# Fitting a nanobody to an arginine-rich face of flavodoxin

Arginine is an awkward residue to cover. Its positive charge is comfortable in water, and a binder that displaces the water has to offer something in return. This site on a bacterial flavodoxin, from the Terrabacteria group, presented a cluster of arginines, mostly on helices, beside loops bearing phenylalanine, valine and proline. One small nanobody had to accommodate both kinds of surface.

Target sequence: MRALVVYESMFGSTRIIAEAIAIGLSTQGVDVEASEVGTTSPRVEDDIDLLVVGAPTHTFTLSRPQTRSAAADQAAAPLVSTGMGLREWLNKLPRGGDMAVAAFDTHADKKVPGSASRAAHRRLRRRGYRAVLPAECFYVAGMQGPLVDGEIDRARTWGAELAITLQQSHGARATG

Starting nanobody: EVQLVESGGGLVQAGGSLRLSCVASGITISDDDHAWYRQPPGNERDWVATITPDGSAYADSVKGRFTVSRDNAKNTLYLQMNSLEPEDTATYYCWDDDDDIWGQGTLVTVSS

Modelled complex:
């Protein structure tokens, strides 16, 4: 079983969560790669069984060129993701296929409805992909971090849950 | 084609009210996240309110004064604006998240 974790990150928190999810997947025997969205082809290889996508929430959704430019103007150093965002990457993803999907985000305010992970989840579902679990939010204390205590561990657990859930689904079909 | 058309803007005195409408075509609004943004003269576009299947959220500057809603039968989003202040003067845009589509905007001018 192979997985690809594609992430957009501004100040590093989303990259950290993506890497923790990849560790969680690997503990269940999944061959996994985490890759920054700007360096990853949206033509995902046919042998990828699971695509996990993640991005920081800008207001309530996926970033836009304007919001990425605003973040870059406020930063003392280059952002982690300096090119195309996850929104544009998902718009280029082919429709259909047998690949399972999941979406996560980093999110600063628990009380604001809407999130980058829900926006990504909808886009994947509308393109015909099967989601393994509901979209998941991981919380940051502020725009530039840090991650809320325990969220890295929760991300590892969620990665393991993705793997177990997908493997159980395959096992149930084989016995039936 | 997907289109969003805002209407209901105009000139209003401080303390007054307006209801903005955003009519969608080519999409079904009930399944998506939508937002209202505004662009004050000479400034960048600012988030105002979001509506999702799970609820609504508002920028701090408009909480308690503005209400976002939708009418699925008319495929229309609304922004009810009460207790308007001169600082609310802006061009108001509705936005569809899934298609990343903006309307053309409707101008609201609040006089003191």
């Amino acid at each position: 079983m192979r997985a690809l974790v594609v992430y957009e990150s501004m100040f590093g928190s989303t990259r950290i969560i993506a890497e923790a999810i990849a560790i969680g997947l690997s503990t269940q025997g999944v061959d996994v790669e985490a890759s920054e969205v700007g360096t990853t082809s949206p033509r995902v290889e046919d042998d990828i069984d699971l695509l996990v996508v993640g991005a920081p929430t800008h207001t309530f959704t996926l970033s836009r060129p304007q919001t990425r430019s605003a973040a870059a103007d406020q930063a003392a150093a280059p952002l982690v993701s300096t090119g195309m965002g996850l929104r544009e990457w998902l718009n280029k993803l082919p429709r259909g296929g047998d690949m399972a999907v999941a979406a996560f985000d980093t999110h600063a305010d628990k009380k604001v409805p809407g999130s980058a992970s829900r926006a990504a989840h909808r886009r994947l579902r509308r393109r015909g992909y099967r989601a393994v679990l509901p979209a998941e939010c991981f919380y940051v204390a502020g725009m530039q971090g840090p991650l809320v205590d325990g969220e890295i561990d929760r991300a590892r657990t969620w990665g393991a849950e993705l793997a177990i859930t997908l493997q159980q689904s395959h096992g149930a079909r084989a016995t039936g | 084609e997907v289109q969003l058309v805002e209407s209901g803007g105009g000139l209003v005195q401080a303390g007054g009210s307006l209801r903005l409408s955003c009519v969608a075509s080519g999409i079904t609004i009930s399944d998506d996240d939508h937002a209202w943004y505004r662009q004050p003269p000479g400034n960048e576009r600012d988030w105002v309110a979001t509506i999702t299947p799970d609820g609504s959220a508002y920028a701090d500057s408009v909480k308690g004064r503005f209400t976002v809603s939708r009418d699925n039968a008319k495929n229309t989003l609304y922004l009810q604006m009460n207790s308007l202040e001169p600082e609310d003067t802006a061009t108001y845009y509705c936005w569809d998240d899934d298609d990343d589509i903006w309307g053309q905007g409707t101008l609201v001018t609040v006089s003191s």

All structures and binding changes here were predicted by computation, not measured. Residues are numbered sequentially along each chain, without an antibody scheme. Each mutant was compared with the parent, meaning the best design up to that point.

At the start, aspartates in the nanobody's three binding loops, CDR1 to CDR3, formed salt bridges with the target's R87, R118, R122 and R126. The nanobody's A35, Y37, W47, T50 and W95 surrounded target F60, while its CDR2 lay against target V112 and P113. Mutations always refer to the nanobody.

## The aspartates of CDR1 and CDR3

The first mutant was D33Q+S56F+D97S. D33 had formed salt bridges with target R118 and R122, and S56 had grazed target P113. D97 had paired with target R87 and R122, hydrogen-bonded to T61, and made backbone hydrogen bonds with R87 and R123. The modelled interaction got weaker. The mutant could not be placed reliably on the target. Removing two negative charges opposite arginines was a plausible cause, although the three mutations could not be judged separately.

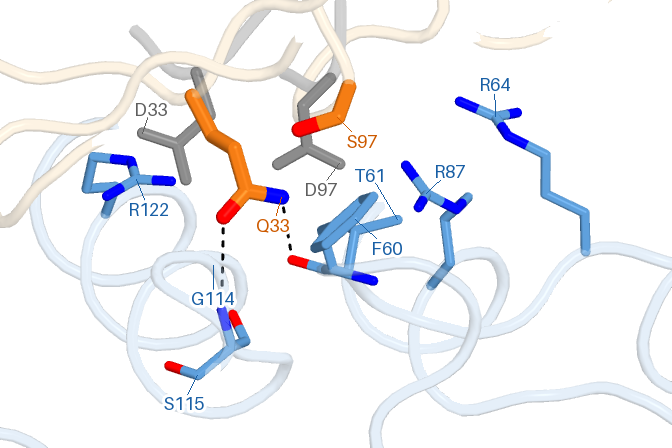
D97S and D33Q near target F60, T61, R87 and R122, with old side chains in gray, new ones in orange and target residues in blue. Here and below, any dashes link polar atoms that lie close in one sampled model; the text goes by what most predictions agree on, which may be fewer bonds.

In D32E+D97N+D100G, the salt-bridge partner of target R122 at position 32 grew longer, the well-connected D97 became an amide, and D100, which had brushed target R64 and R87, lost its side chain. The result was a weaker modelled interaction, with no dependable structure. Asparagine keeps roughly the shape of aspartate without its charge, so charge at 97 may have mattered, but either accompanying mutation could have contributed.

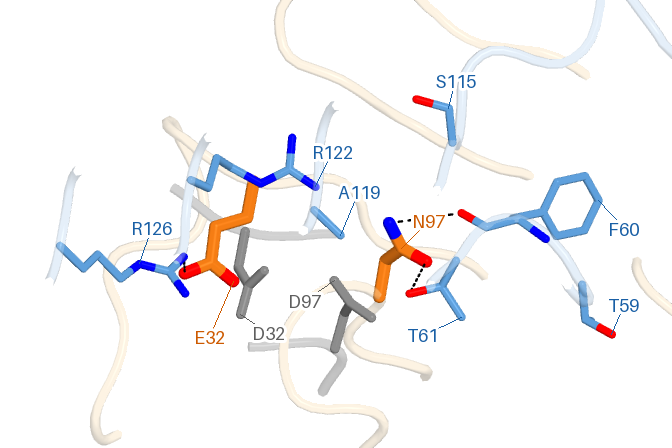
D97N and D32E with target residues including F60, T61, R122 and R126.

## Around the target's F60 and P113

T52I replaced a CDR2 threonine resting against target P113 with a larger, wholly nonpolar side chain. This weakened the modelled interaction. The binding orientation was uncertain, so the contacts could not explain why isoleucine fared poorly in this parent.

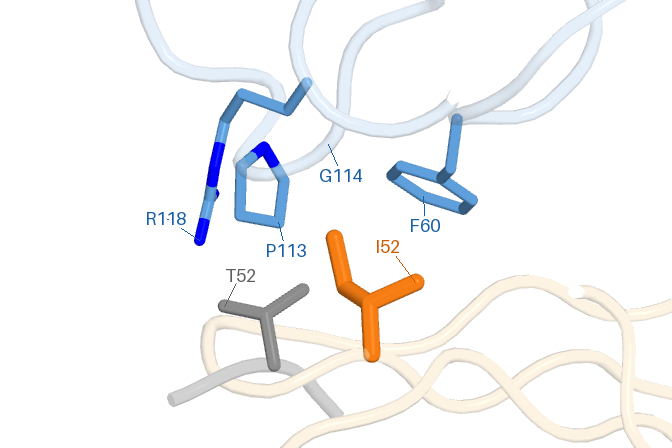
T52I beside target F60, P113, G114 and R118.

A35P altered the small CDR1 residue that sat against target F60. The modelled interaction came out weaker, and no trustworthy complex emerged. Proline restricts the backbone and lacks an amide hydrogen, so it may have distorted the strand supporting the pocket for the phenylalanine.

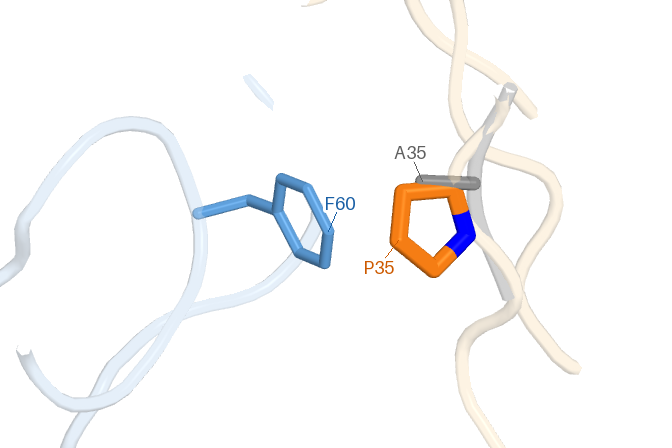
A35P laid onto the parent's pose, next to target F60.

D97W put a bulky aromatic ring where the aspartate had linked target T61, R87, R122 and R123. With this single mutation, the modelled interaction weakened. The new contacts could not be assigned with confidence. Tryptophan can stack against arginine but cannot form a salt bridge, and it was probably a poor substitute for a compact acid among so many polar partners.

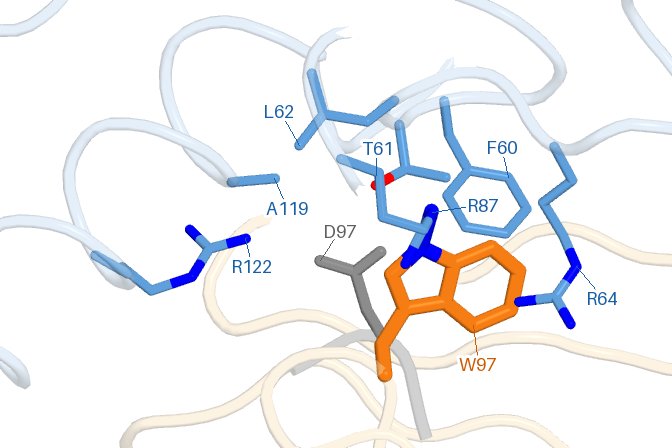
D97W among target F60, T61, R64, R87 and R122.

## CDR2 and the target helix from R118 to R126

P53D introduced an acid at a CDR2 position that had made no consistent contact with the target. The modelled interaction got stronger, and this mutant became the parent. D53 itself only skimmed target R118. Elsewhere, the nanobody's W95 gained packing against target R64 and its D97 against target F60, while its D32 lost the salt bridge to target R122. Extra negative charge near the arginines may have helped, as may freeing the loop from proline.

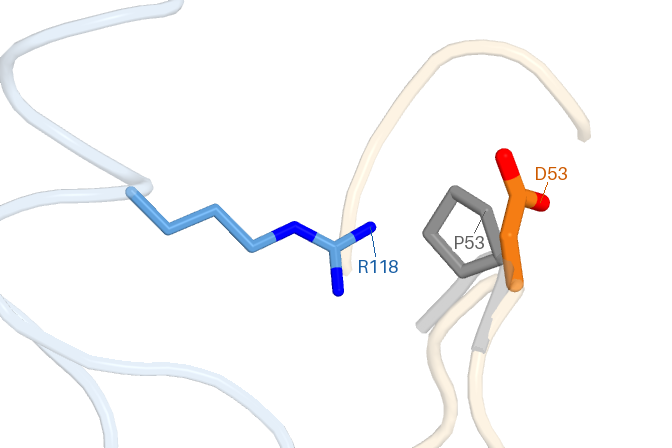
P53D and target R118.

Next came D33L+S56I+D98G. D33 had bridged target R118 and R122, and S56 had lain at the edge of target P113. In this parent, D98 had formed salt bridges with target R122 and R126 and a backbone hydrogen bond with R123. The combination made the modelled interaction weaker. L33 settled against target F60, I56 found no lasting partner, and G98 kept only slight contact with target R123. The nanobody's D97 also lost its packing against F60. The new hydrophobic contact apparently did not make up for the missing salt bridges.

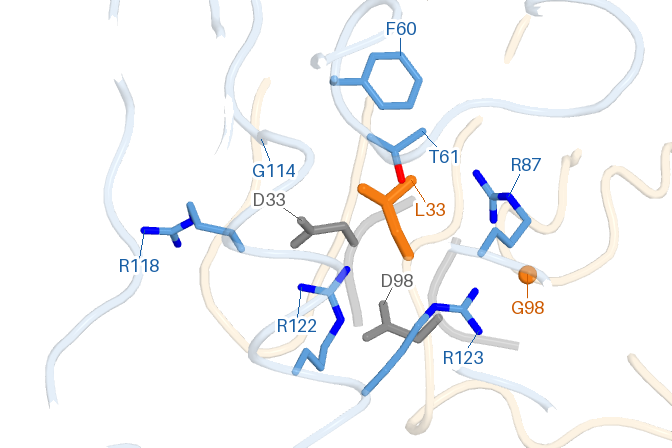
D33L and D98G with target F60, R118, R122 and R123.

D33E+D54N+D97S changed three acids: D33, paired with target R118 and R122; D54, paired with R118; and D97, paired with R87 and R122 and nestled against target F60 and T61. The modelled interaction became much weaker, leaving no credible binding geometry. Two charges had gone and the third sat on a longer arm, which together probably spoiled the match to the arginines.

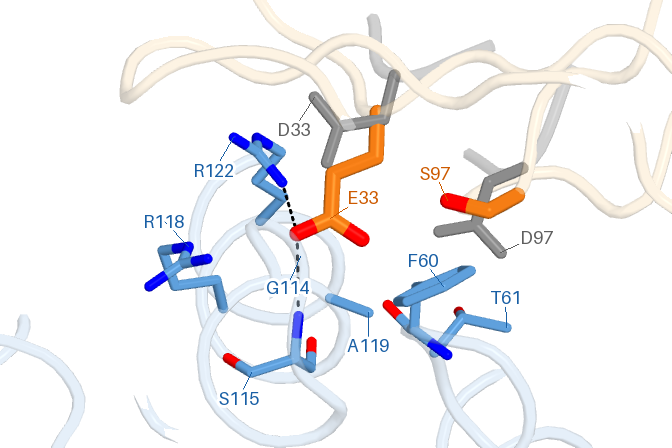
D97S and D33E near target F60, T61, R118 and R122.

D32R+G55D+D97Q reversed the charge of D32, by then paired with target R126. It also added an acid at G55, which had grazed target P113, and neutralized D97 opposite target R87 and R122. A weaker modelled interaction followed. R32 sat close to the like charge of R126, and D55 leaned on P113. Q97 touched target T61 and hydrogen-bonded to the backbone of target F60, but made no salt bridges. Despite some gains elsewhere, the nanobody's A35 and T50 lost contact with F60. Repulsion, lost charge pairs and a looser pocket could each have played a part.

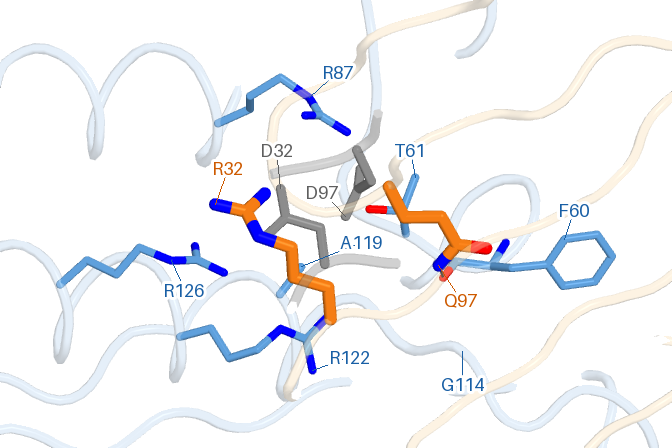
D97Q and D32R with target F60, T61, R87, R122 and R126.

## Along the target loop from K111 to P113

A57G removed a CDR2 methyl group that had rested on target P113. The modelled interaction strengthened, and the mutation was carried forward with P53D. G57 made only glancing contact with target V112 and P113, but other nanobody residues gained partners: W47 reached target V112, R45 made a backbone hydrogen bond with target Q66, and D97 formed a salt bridge with target R123. The smaller, more flexible residue may have let the nanobody settle differently against the loop.

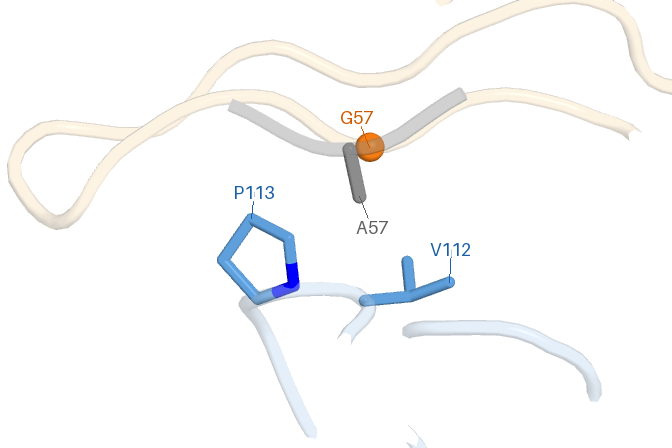
A57G beside target V112 and P113.

H34T+S56T+D99Y made one change in each CDR. Neither H34 nor D99 had held a steady contact, and S56 had only brushed target P113. The modelled interaction grew stronger, so all three mutations entered the parent. T34 still had no regular partner, T56 lightly touched target K111 and P113, and Y99 lay against target R126. The nanobody's D100 gained a salt bridge to target R87, while its D33 lost one to target R122 and its W95 left target F60. Tyrosine against arginine is often a favorable pairing, but the benefit could not be traced to any one mutation.

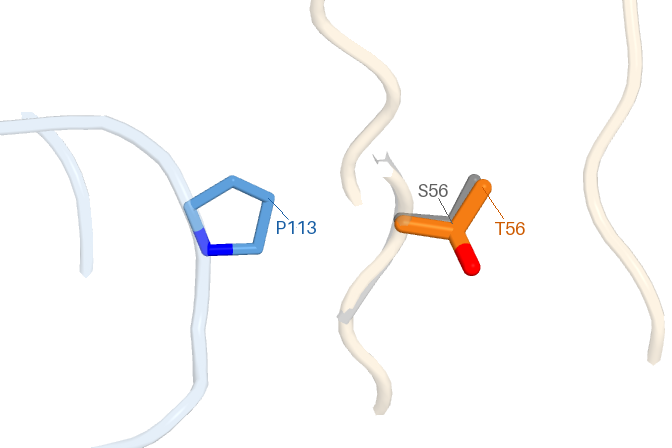
S56T next to target P113.

## CDR3 opposite the target's R87, N91 and R123

D100I placed a branched hydrocarbon at a position that, in this parent, had formed salt bridges with target R87 and R123 and a hydrogen bond with target N91. The modelled interaction was far weaker, and the mutant had no reliable placement. Isoleucine could supply none of those polar bonds, which likely accounted for the drop.

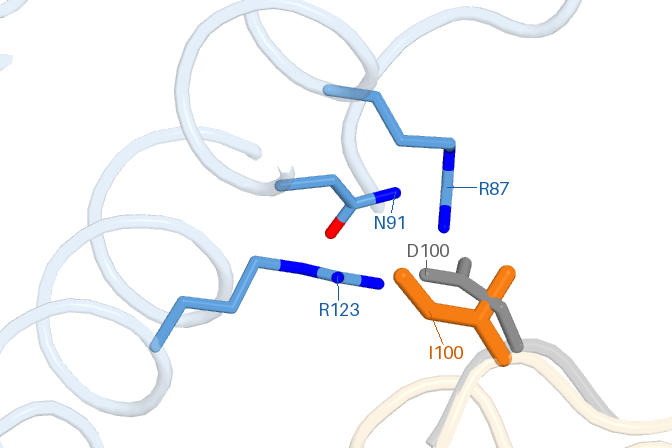
D100I laid onto the parent's pose, with target R87, N91 and R123.

D100L exchanged the same aspartate, with the same three partners, for a differently branched side chain. Again the modelled interaction weakened sharply, with no convincing complex. The agreement between leucine and isoleucine suggested that losing the carboxylate mattered more than the exact shape of its replacement.

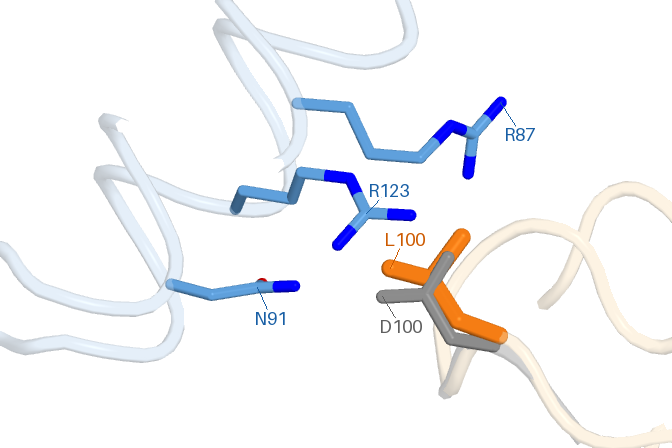
D100L superimposed on the parent's pose, near target R87, N91 and R123.

## The pocket for F60 and its CDR2 rim

A35P+T52W+D97T altered the alanine against target F60, the threonine against target P113, and the aspartate contacting target F60, T61, R87 and R123. The modelled interaction got much weaker. No binding arrangement could be trusted, so backbone strain at 35, crowding at 52 and lost charge at 97 all remained possible causes. A35P had already been unfavorable alone in the starting design.

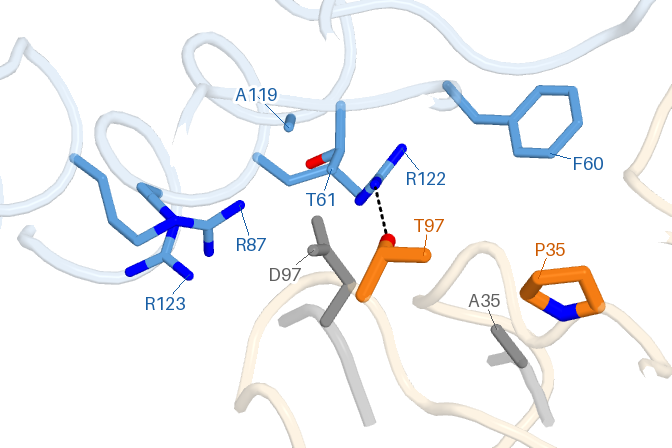
D97T and A35P with target F60, T61, R87 and R123.

T50Y+D54Y brought two aromatic rings into CDR2, where T50 had touched target F60 and D54 had formed a salt bridge with target R118. This left the modelled interaction far weaker. Yet Y50 packed against target T59, F60 and P113 and hydrogen-bonded to the P113 backbone, while Y54 lay against P113 and R118. These contacts did not readily explain so large a loss. The rings may have been too bulky to seat well, and the missing charge may have added to the cost.

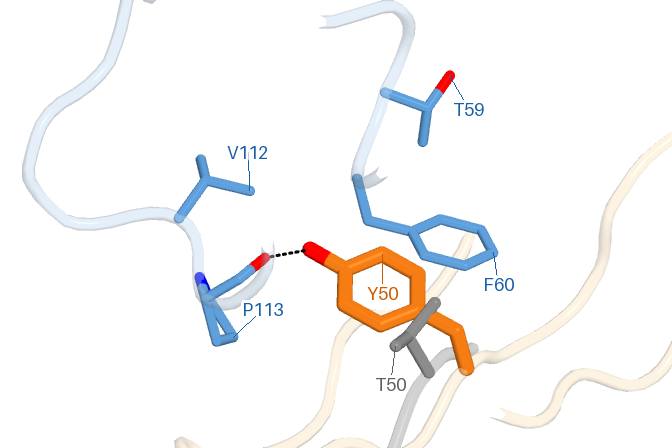
T50Y among target T59, F60, V112 and P113.

T52I+Y99D revisited the threonine against target P113 and restored the original aspartate where Y99 had leaned on target R126. The modelled interaction got stronger, making this the new parent. I52 packed against both P113 and target R118, while D99 had no stable contact. The nanobody's D33 recovered its salt bridge with target R122, and its D54 lost the one with R118. Because T52I alone had been unfavorable in the starting design, either its effect depended on the surrounding sequence, perhaps the remodelled CDR2, or the restored negative charge outweighed its cost.

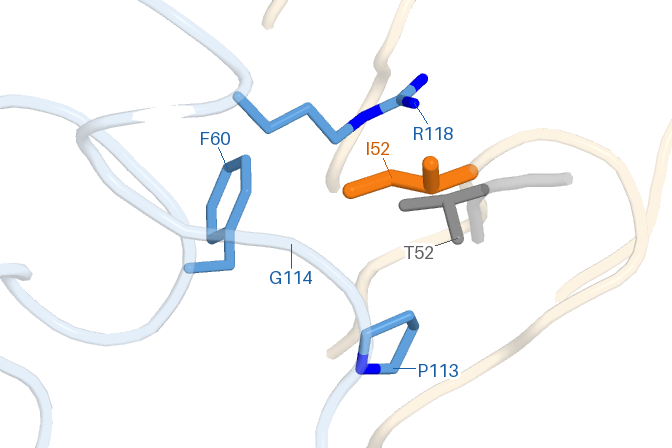
T52I with target F60, P113, G114 and R118.

G55W swapped a glycine on the fringe of target P113 for the largest side chain available. The modelled interaction weakened greatly. W55 did pack against target V112 and P113, but the nanobody's W47 lost V112, and its D33 and D100 lost packing against target R122 and R87, respectively. The ring may have shifted the nanobody, or the turn may have needed the backbone freedom of glycine.

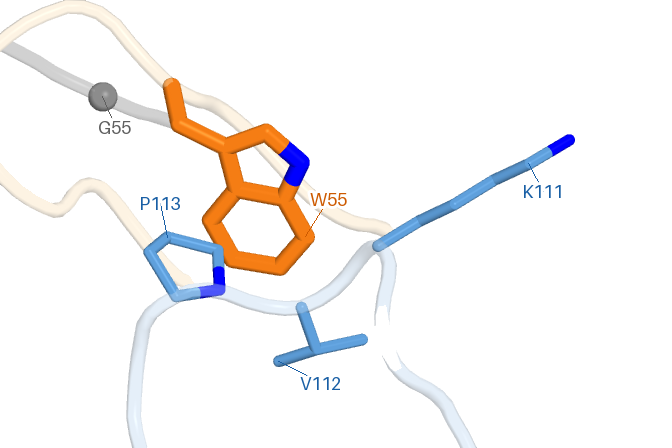
G55W beside target K111, V112 and P113.

## The whole interface

The best design was the T52I+Y99D mutant, which differed from the start by H34T+T52I+P53D+S56T+A57G. Its modelled interaction was much stronger than that of the starting nanobody, and its interface was predicted with confidence.

Final sequence: EVQLVESGGGLVQAGGSLRLSCVASGITISDDDTAWYRQPPGNERDWVATIIDDGTGYADSVKGRFTVSRDNAKNTLYLQMNSLEPEDTATYYCWDDDDDIWGQGTLVTVSS

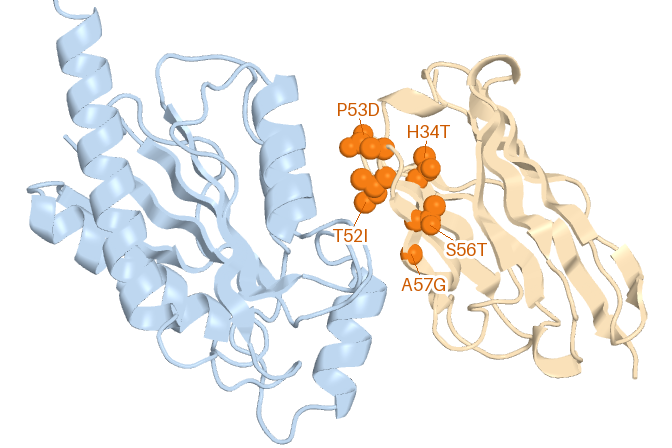
The final complex, with flavodoxin in pale blue, the nanobody in pale orange and side chains that differ from the start as orange spheres.

Against this target, the predictions favored short acidic side chains facing the arginines. In the final model, the nanobody's D32, D33, D53 and D98 engaged the target helix bearing R118, R122 and R126. Its D97 and D100 held target R87 and R123, with hydrogen bonds to T61 and N91, respectively. Single mutations supported aspartate at 53, 97 and 100, whereas the case for the other acids rested on contacts and combined mutations.

For the target's loops, the predictions favored keeping the pocket that nanobody A35, Y37, W47 and T50 formed around F60, with small residues at 35 and 50 beside the two framework aromatics. Near target V112 and P113, they favored glycine at nanobody positions 55 and 57, and accepted isoleucine at 52 only in the later sequence context.

They disfavored neutral replacements for the salt-bridging aspartates and proline at 35, and probably also a positive charge opposite target R126. New aromatic rings in CDR2 were likewise best avoided: every mutant that added one had a weaker modelled interaction, even when the ring found new contacts.